Client: The target is an RNA polymerase sigma factor from Verrucomicrobiaceae, possibly just one domain of it: MPDSEQFTLVIQENHSSLRHYIGAFGVNPAWIDDIAQDTFLVAYRKWDDFQQVENPGAWLRAVAKNLVLNETAKVNRRQRLLNHNLTKLLVESEQDEAPVVDPKAHVARMDALRSCMGHLSQKTRGVVEARYFGELNSFQIAHNLTMKPTAVRKLLFHARQSLAECMRAKSIELPET

The starting minibinder is: MSKKEEIEELEEILKILIRLLLRAYRLADELEAMKGDKKAKKLYKEVEKTIKKILRLIVAVIKAIQKVVKQ

Consultant: All structures and outcomes here are computed, and none has experimental confirmation.

Client: The first step makes I18→L and L21→W in the binder's first helix. I18 rests against target F7, Q37 and L41, and L21 against I11. Does the binder attach better than before?

Consultant: No, it is predicted to attach less well, so the starting design remains the parent. L18 trades target F7 for I11, W21 spreads over I11, Q12 and H15, and binder I58 loses target T8. The bulky tryptophan may disturb the fit, but neither replacement is isolated.

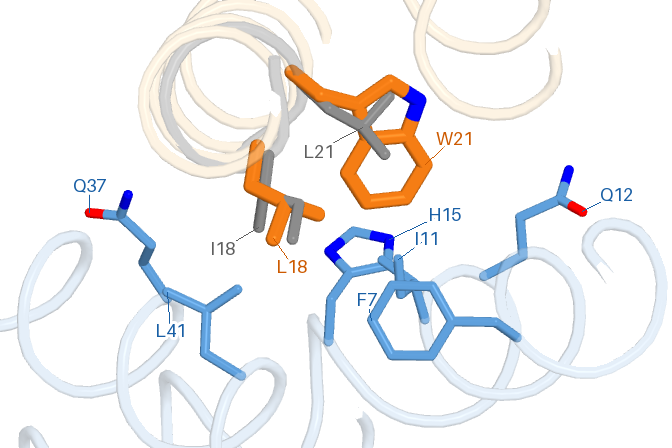
I18→L and L21→W beside target F7, I11, Q12, H15, Q37 and L41, with old side chains gray, new ones orange and target residues blue. Dashes in these pictures mark polar contacts in a single prediction; the text counts only contacts that most of the models share.

Client: Binder L22, in the same helix, nestles among target D33, A36, Q37 and F40. Does L22→A leave binding unchanged?

Consultant: No, predicted binding falls sharply, and the binder has no reliable placement. Alanine is probably too short to fill the space by target A36 and F40, which suggests that the leucine is an anchor. L22 stays.

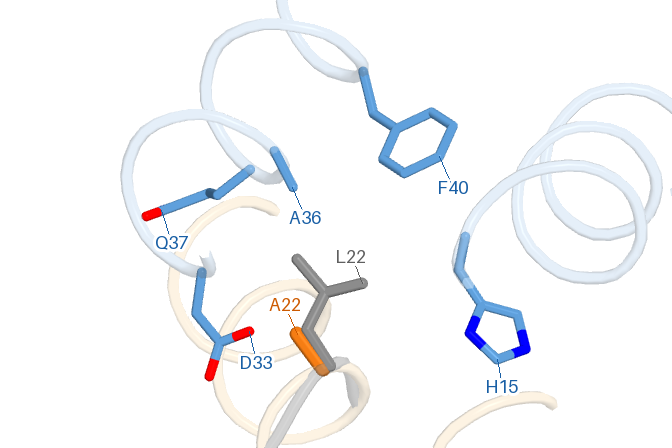
L22→A laid onto the parent's pose, near target D33, A36, Q37 and F40.

Client: In the binder's second helix, I58 touches target T8. Is I58→L likely to gain or lose affinity?

Consultant: Likely neither; predicted affinity holds, and the parent stays. Leucine still meets target T8, while binder Y25 picks up target Q12. A similarly sized nonpolar side chain seems to serve equally well.

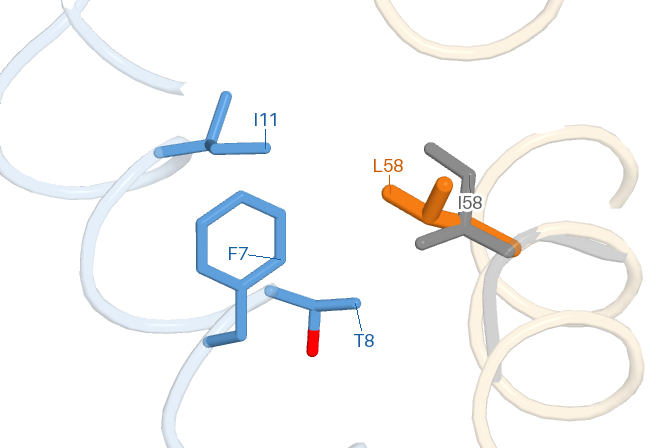
I58→L beside target F7, T8 and I11.

Client: Binder E11 lies against target Y44, R26 forms a salt bridge with target D33, and I58 meets T8. Do E11→K, R26→Q and I58→G together improve attachment?

Consultant: No, predicted attachment is far weaker, with no dependable pose, so all are dropped. Glutamine cannot keep the salt bridge, lysine reverses a charge, and glycine removes packing and tends to destabilize helices. Any of these could contribute.

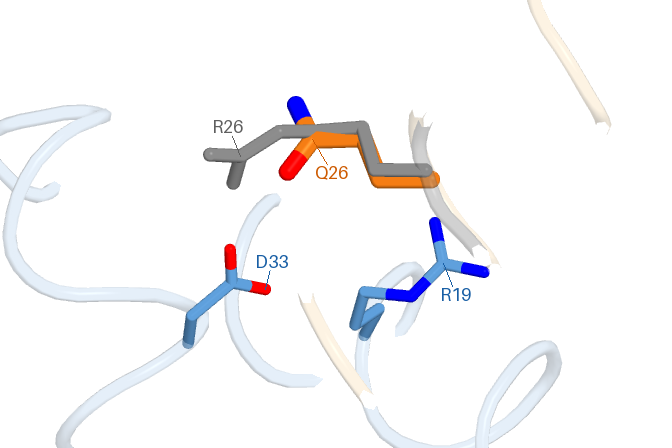
R26→Q laid onto the parent's pose, near target R19 and D33.

Client: In the second helix, binder L55 contacts target T8 and Q12, and Q66 hydrogen-bonds to the backbone of target P2. Do L55→M and Q66→R leave binding unchanged?

Consultant: Yes, it is essentially unchanged in the prediction, and neither is kept. Flexible M55 preserves both of leucine's contacts. R66 gives up the hydrogen bond and leans on target M1, which may compensate.

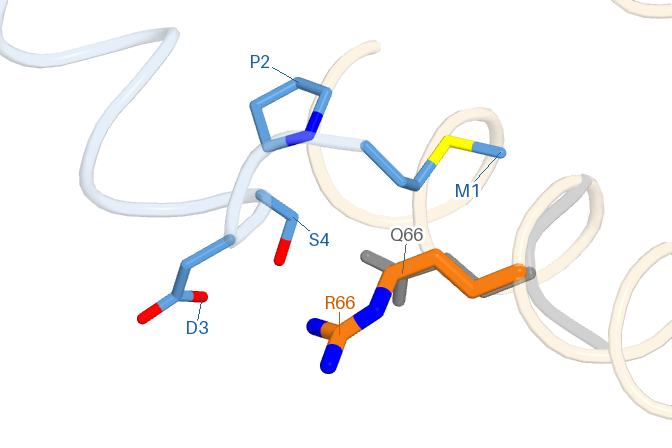
Q66→R near target M1, P2, D3 and S4.

Client: Next come L21→P, L55→F and I62→T. Binder L21 meets target I11, L55 meets T8 and Q12, and I62 sits against S4, F7 and Y44. Is affinity likely to rise or fall?

Consultant: It is expected to fall steeply, and no convincing pose emerges. Proline may break the first helix, threonine offers less nonpolar surface to the target's aromatic rings, and phenylalanine adds bulk. Their shares cannot be separated, and the parent stands.

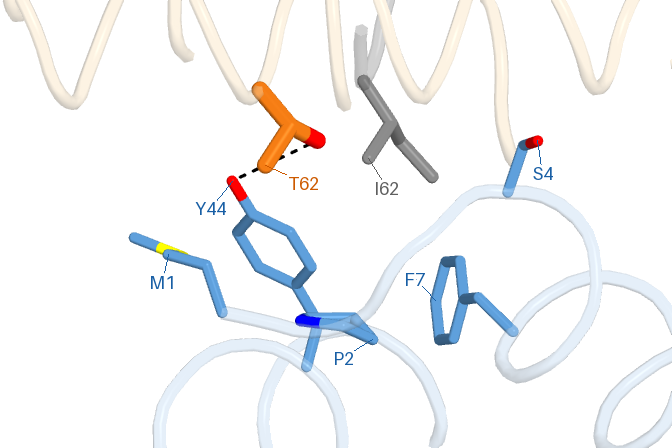
I62→T with target M1, P2, S4, F7 and Y44.

Client: Binder R19, in the first helix, makes a salt bridge with target D34 and both touches and hydrogen-bonds to Q37. Does R19→K make it attach better?

Consultant: No, it is modelled to attach about as before, so arginine stays. Lysine keeps the salt bridge and the contact with target Q37 but loses the hydrogen bond, which therefore looks dispensable.

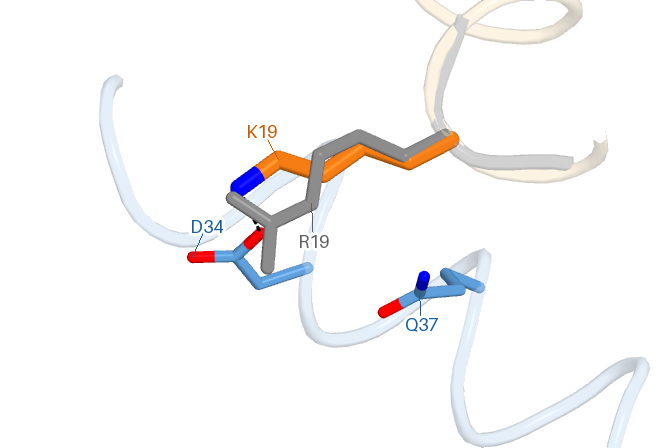
R19→K beside target D34 and Q37.

Client: Do L21→E and L55→Y leave binding unchanged? These binder leucines cover target I11 and target T8 and Q12, respectively.

Consultant: No, predicted binding goes down, and both are discarded. E21 only grazes target T8 and I11, and Y55 keeps T8 alone. Elsewhere, binder L21's neighbour I18 gains target I11, but K15 and R19 lose their hydrogen bonds to target Q37, and I58 loses T8. A carboxylate probably suits nonpolar I11 poorly, though the tyrosine may also matter.

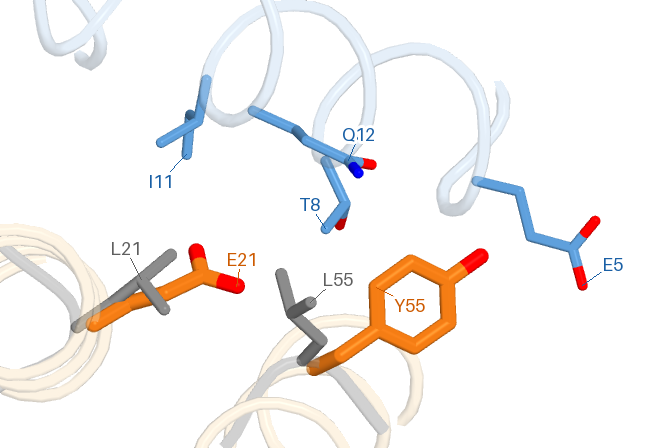
L55→Y and L21→E near target E5, T8, I11 and Q12.

Client: Binder I65, late in the second helix, touches target M1. Is I65→L likely to gain or lose affinity?

Consultant: Likely neither, by the prediction, and the parent is retained. Leucine merely brushes target M1 and Y44, so close packing at this edge seems to count for little.

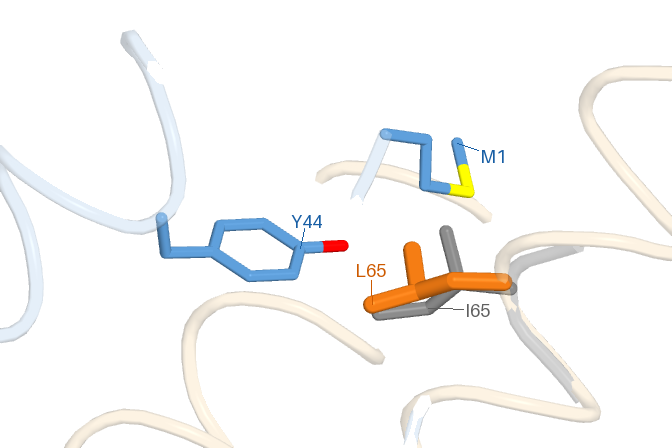
I65→L near target M1 and Y44.

Client: Binder L55 contacts target T8 and Q12, I58 contacts T8, and V59 contacts S4. With L55→K, I58→V and V59→P, does it attach better?

Consultant: No, predicted attachment is about the same, and none carries forward. K55 retains target T8 and hydrogen-bonds to Q12, V58 skims F7 and T8, and P59 meets S4 and E5. Binder I18, Y25 and K63 gain target I11, Q12 and S4, respectively, perhaps offsetting the usual cost of proline in a helix.

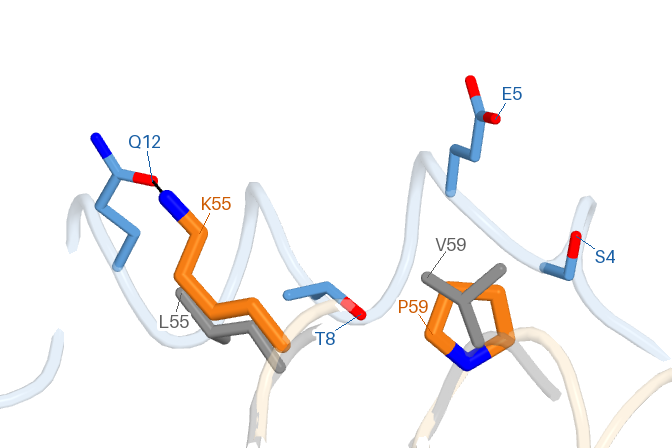
V59→P and L55→K beside target S4, E5, T8 and Q12.

Client: In the first helix, binder L22 sits among target D33, A36, Q37 and F40, R23 just reaches D33 and D34, and Y25 rests on H15. Do L22→N, R23→N and Y25→V leave binding unchanged?

Consultant: No, computed binding drops greatly, with no trustworthy placement, so the parent stays. Polar asparagine is a poor substitute for L22. Given the alanine result, that could suffice, although the other replacements may add to the loss.

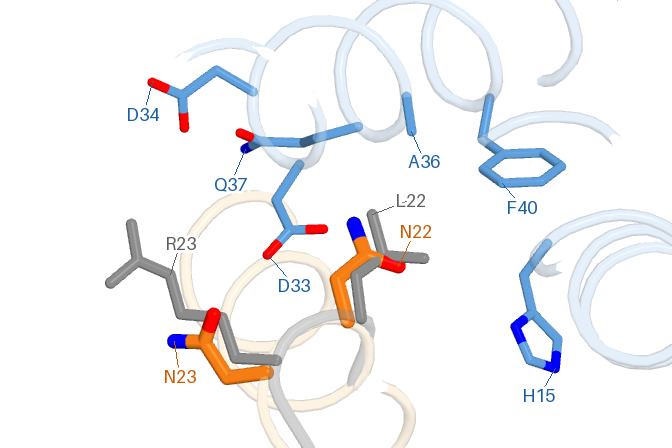
L22→N and R23→N laid onto the parent's pose, near target H15, D33, D34, A36, Q37 and F40.

Client: How does affinity fare with R23→N, R26→E and L55→V? Binder R23 lightly contacts target D33 and D34, R26 pairs with D33, and L55 meets T8 and Q12.

Consultant: The variant is predicted to lose affinity and is set aside. E26 forms a salt bridge with target R19 but puts a negative charge beside target D33. N23 hardly touches D33, and V55 loses Q12. Repulsion from D33 is a plausible cause, though not an isolated one.

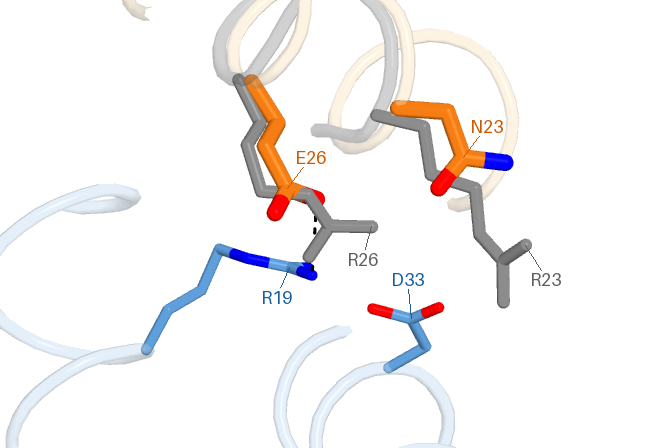
R26→E and R23→N near target R19 and D33, with the old binder laid onto the new pose.

Client: Binder I18 touches target F7, Q37 and L41, and Q66 hydrogen-bonds to the P2 backbone. After I18→L and Q66→N, does it attach better?

Consultant: Yes, it is predicted to attach better, and this becomes the parent. L18 again trades target F7 for I11, while the shorter N66 keeps the backbone bond. Binder R19 loses its hydrogen bond to target Q37, and I65 loses M1. The contacts do not clearly explain the gain, and neither replacement can take sole credit. It does cast more suspicion on W21 in the first step.

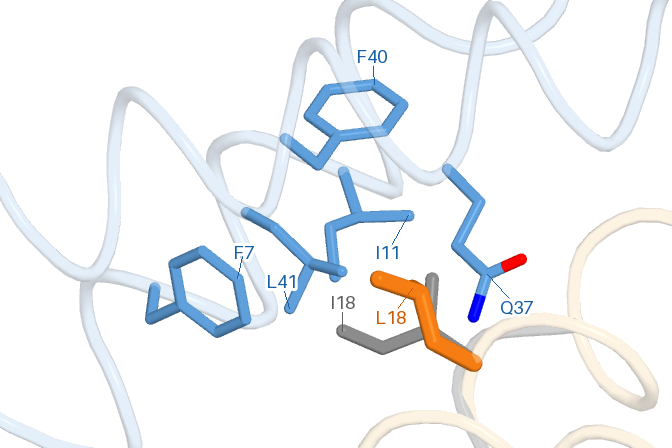
I18→L among target F7, I11, Q37, F40 and L41.

Client: In this parent, binder V59 touches target S4. Does V59→L leave binding unchanged?

Consultant: No, predicted binding goes down a long way, and valine stays. Yet leucine reaches target S4, E5 and T8, and binder R19 regains its hydrogen bond to target Q37. Added contacts do not account for such a loss; perhaps leucine fits awkwardly against these polar side chains.

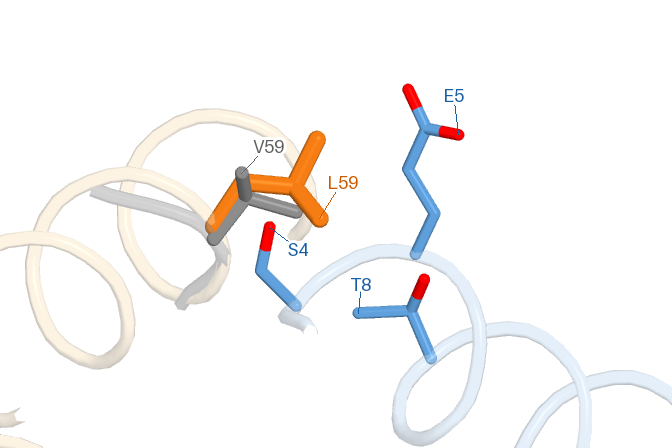
V59→L beside target S4, E5 and T8.

Client: Binder K15 touches target L41, has a backbone hydrogen bond to Q37 and lies near the like-charged R45. L18 meets target I11, Q37 and L41, and L55 meets T8 and Q12. Are K15→E, L18→D and L55→A likely to gain or lose affinity?

Consultant: They are expected to lose a great deal, and none is kept. The modelled binder shifts to another site: E15 touches target H84, D18 hydrogen-bonds to H106 and contacts M110, and A55 grazes V107. Placing aspartate between target I11 and L41 would be costly, which may help explain the move.

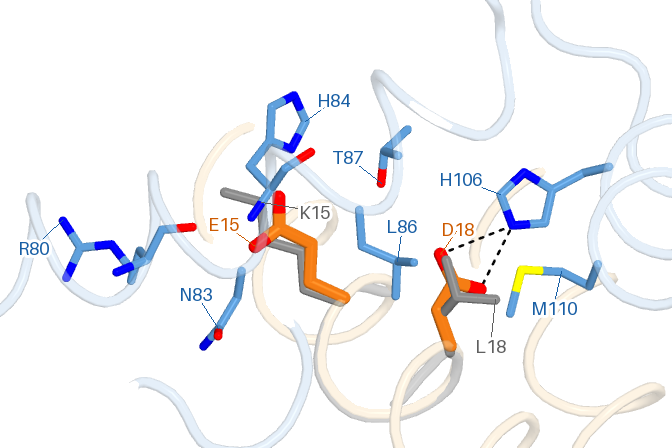
K15→E and L18→D near target H84, H106 and M110, with the old binder laid onto the new pose.

Client: Binder V59 still touches only target S4. Does V59→R make it attach better?

Consultant: Yes, predicted attachment improves, making this the new parent. Arginine contacts target S4, E5 and T8, as leucine does, but also hydrogen-bonds to T8, and binder K63 gains target S4. So there is room for a longer side chain, and a polar, positive tip near acidic E5 probably makes the difference.

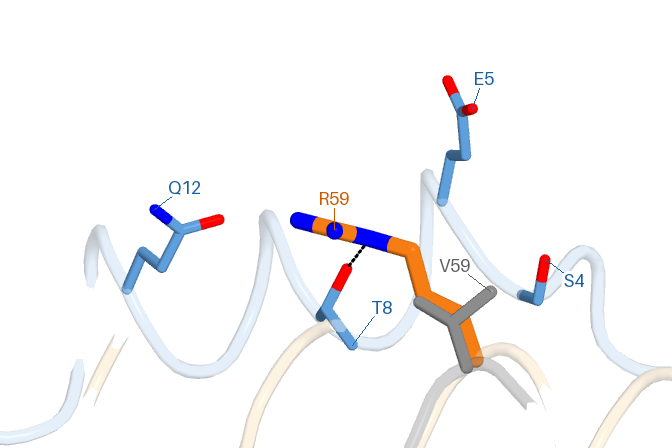
V59→R beside target S4, E5, T8 and Q12.

Client: Binder L20 has no consistent target contact, D29 in the first helix forms a salt bridge with target R19, and V69 near the end of the second touches M1. Do L20→A, D29→E and V69→K leave binding unchanged?

Consultant: No, predicted binding goes up, and all are kept. E29 preserves the salt bridge and adds a hydrogen bond to target S16. K69 still meets M1, A20 remains out of steady contact, and binder R26 now lies near the like-charged target R19. Glutamate's extra reach may help, but its effect is not isolated.

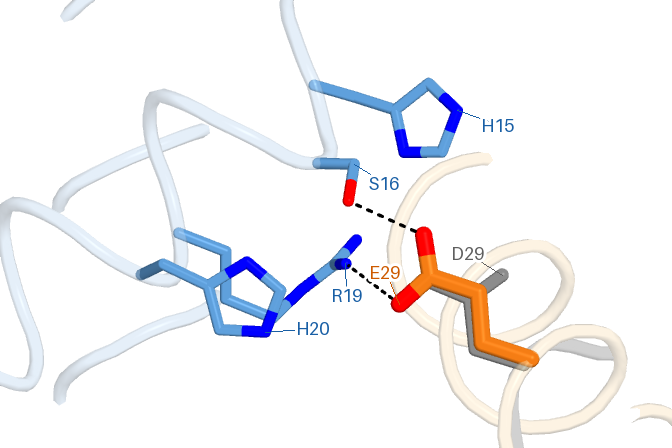
D29→E beside target H15, S16, R19 and H20.

Client: Which design is best overall?

Consultant: This latest one, carrying I18→L, L20→A, D29→E, V59→R, Q66→N and V69→K. It is predicted to bind far better than the start, with a confidently modelled interface: MSKKEEIEELEEILKILLRALLRAYRLAEELEAMKGDKKAKKLYKEVEKTIKKILRLIRAVIKAINKVKKQ

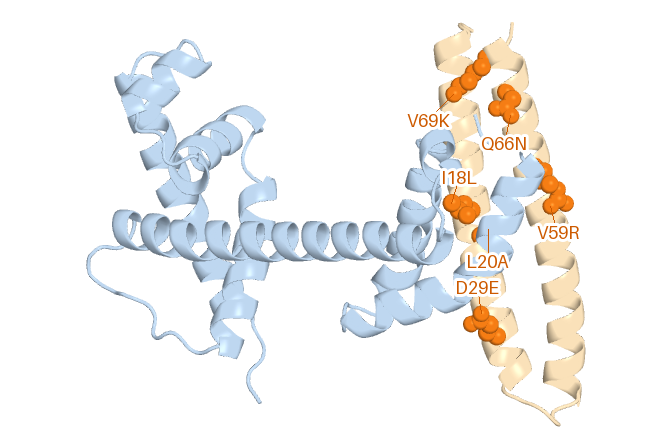
The whole final complex, with the target pale blue, the binder pale orange and the side chains that differ from the start as orange spheres.

Client: What does this target want from a binder?

Consultant: The predictions favor a nonpolar centre. Binder L22, against target A36, Q37 and F40, has the clearest support as an anchor. Around it, L18 and L21 cover target I11, L14 meets Y44, and I62 meets F7 and Y44, though their individual importance is less certain.

At the rim, they favor matched polar side chains. Binder R59 has the most direct evidence, and in the final model it both hydrogen-bonds to target T8 and forms a salt bridge with E5. Positive residues at binder 19 and 26 face target D34 and D33, glutamate at 29 reaches target S16 and R19, and an amide at 66 bonds to the target's P2 backbone. Binder positions 55, 58 and 65 tolerate conservative replacements.

The predictions argue against alanine at binder 22 and leucine at 59. From combined replacements, and so less firmly, they also disfavor asparagine at 22, acids at 18, 21 or 26, and tryptophan or proline at 21. Extra contacts appear useful only where their chemistry suits the target surface.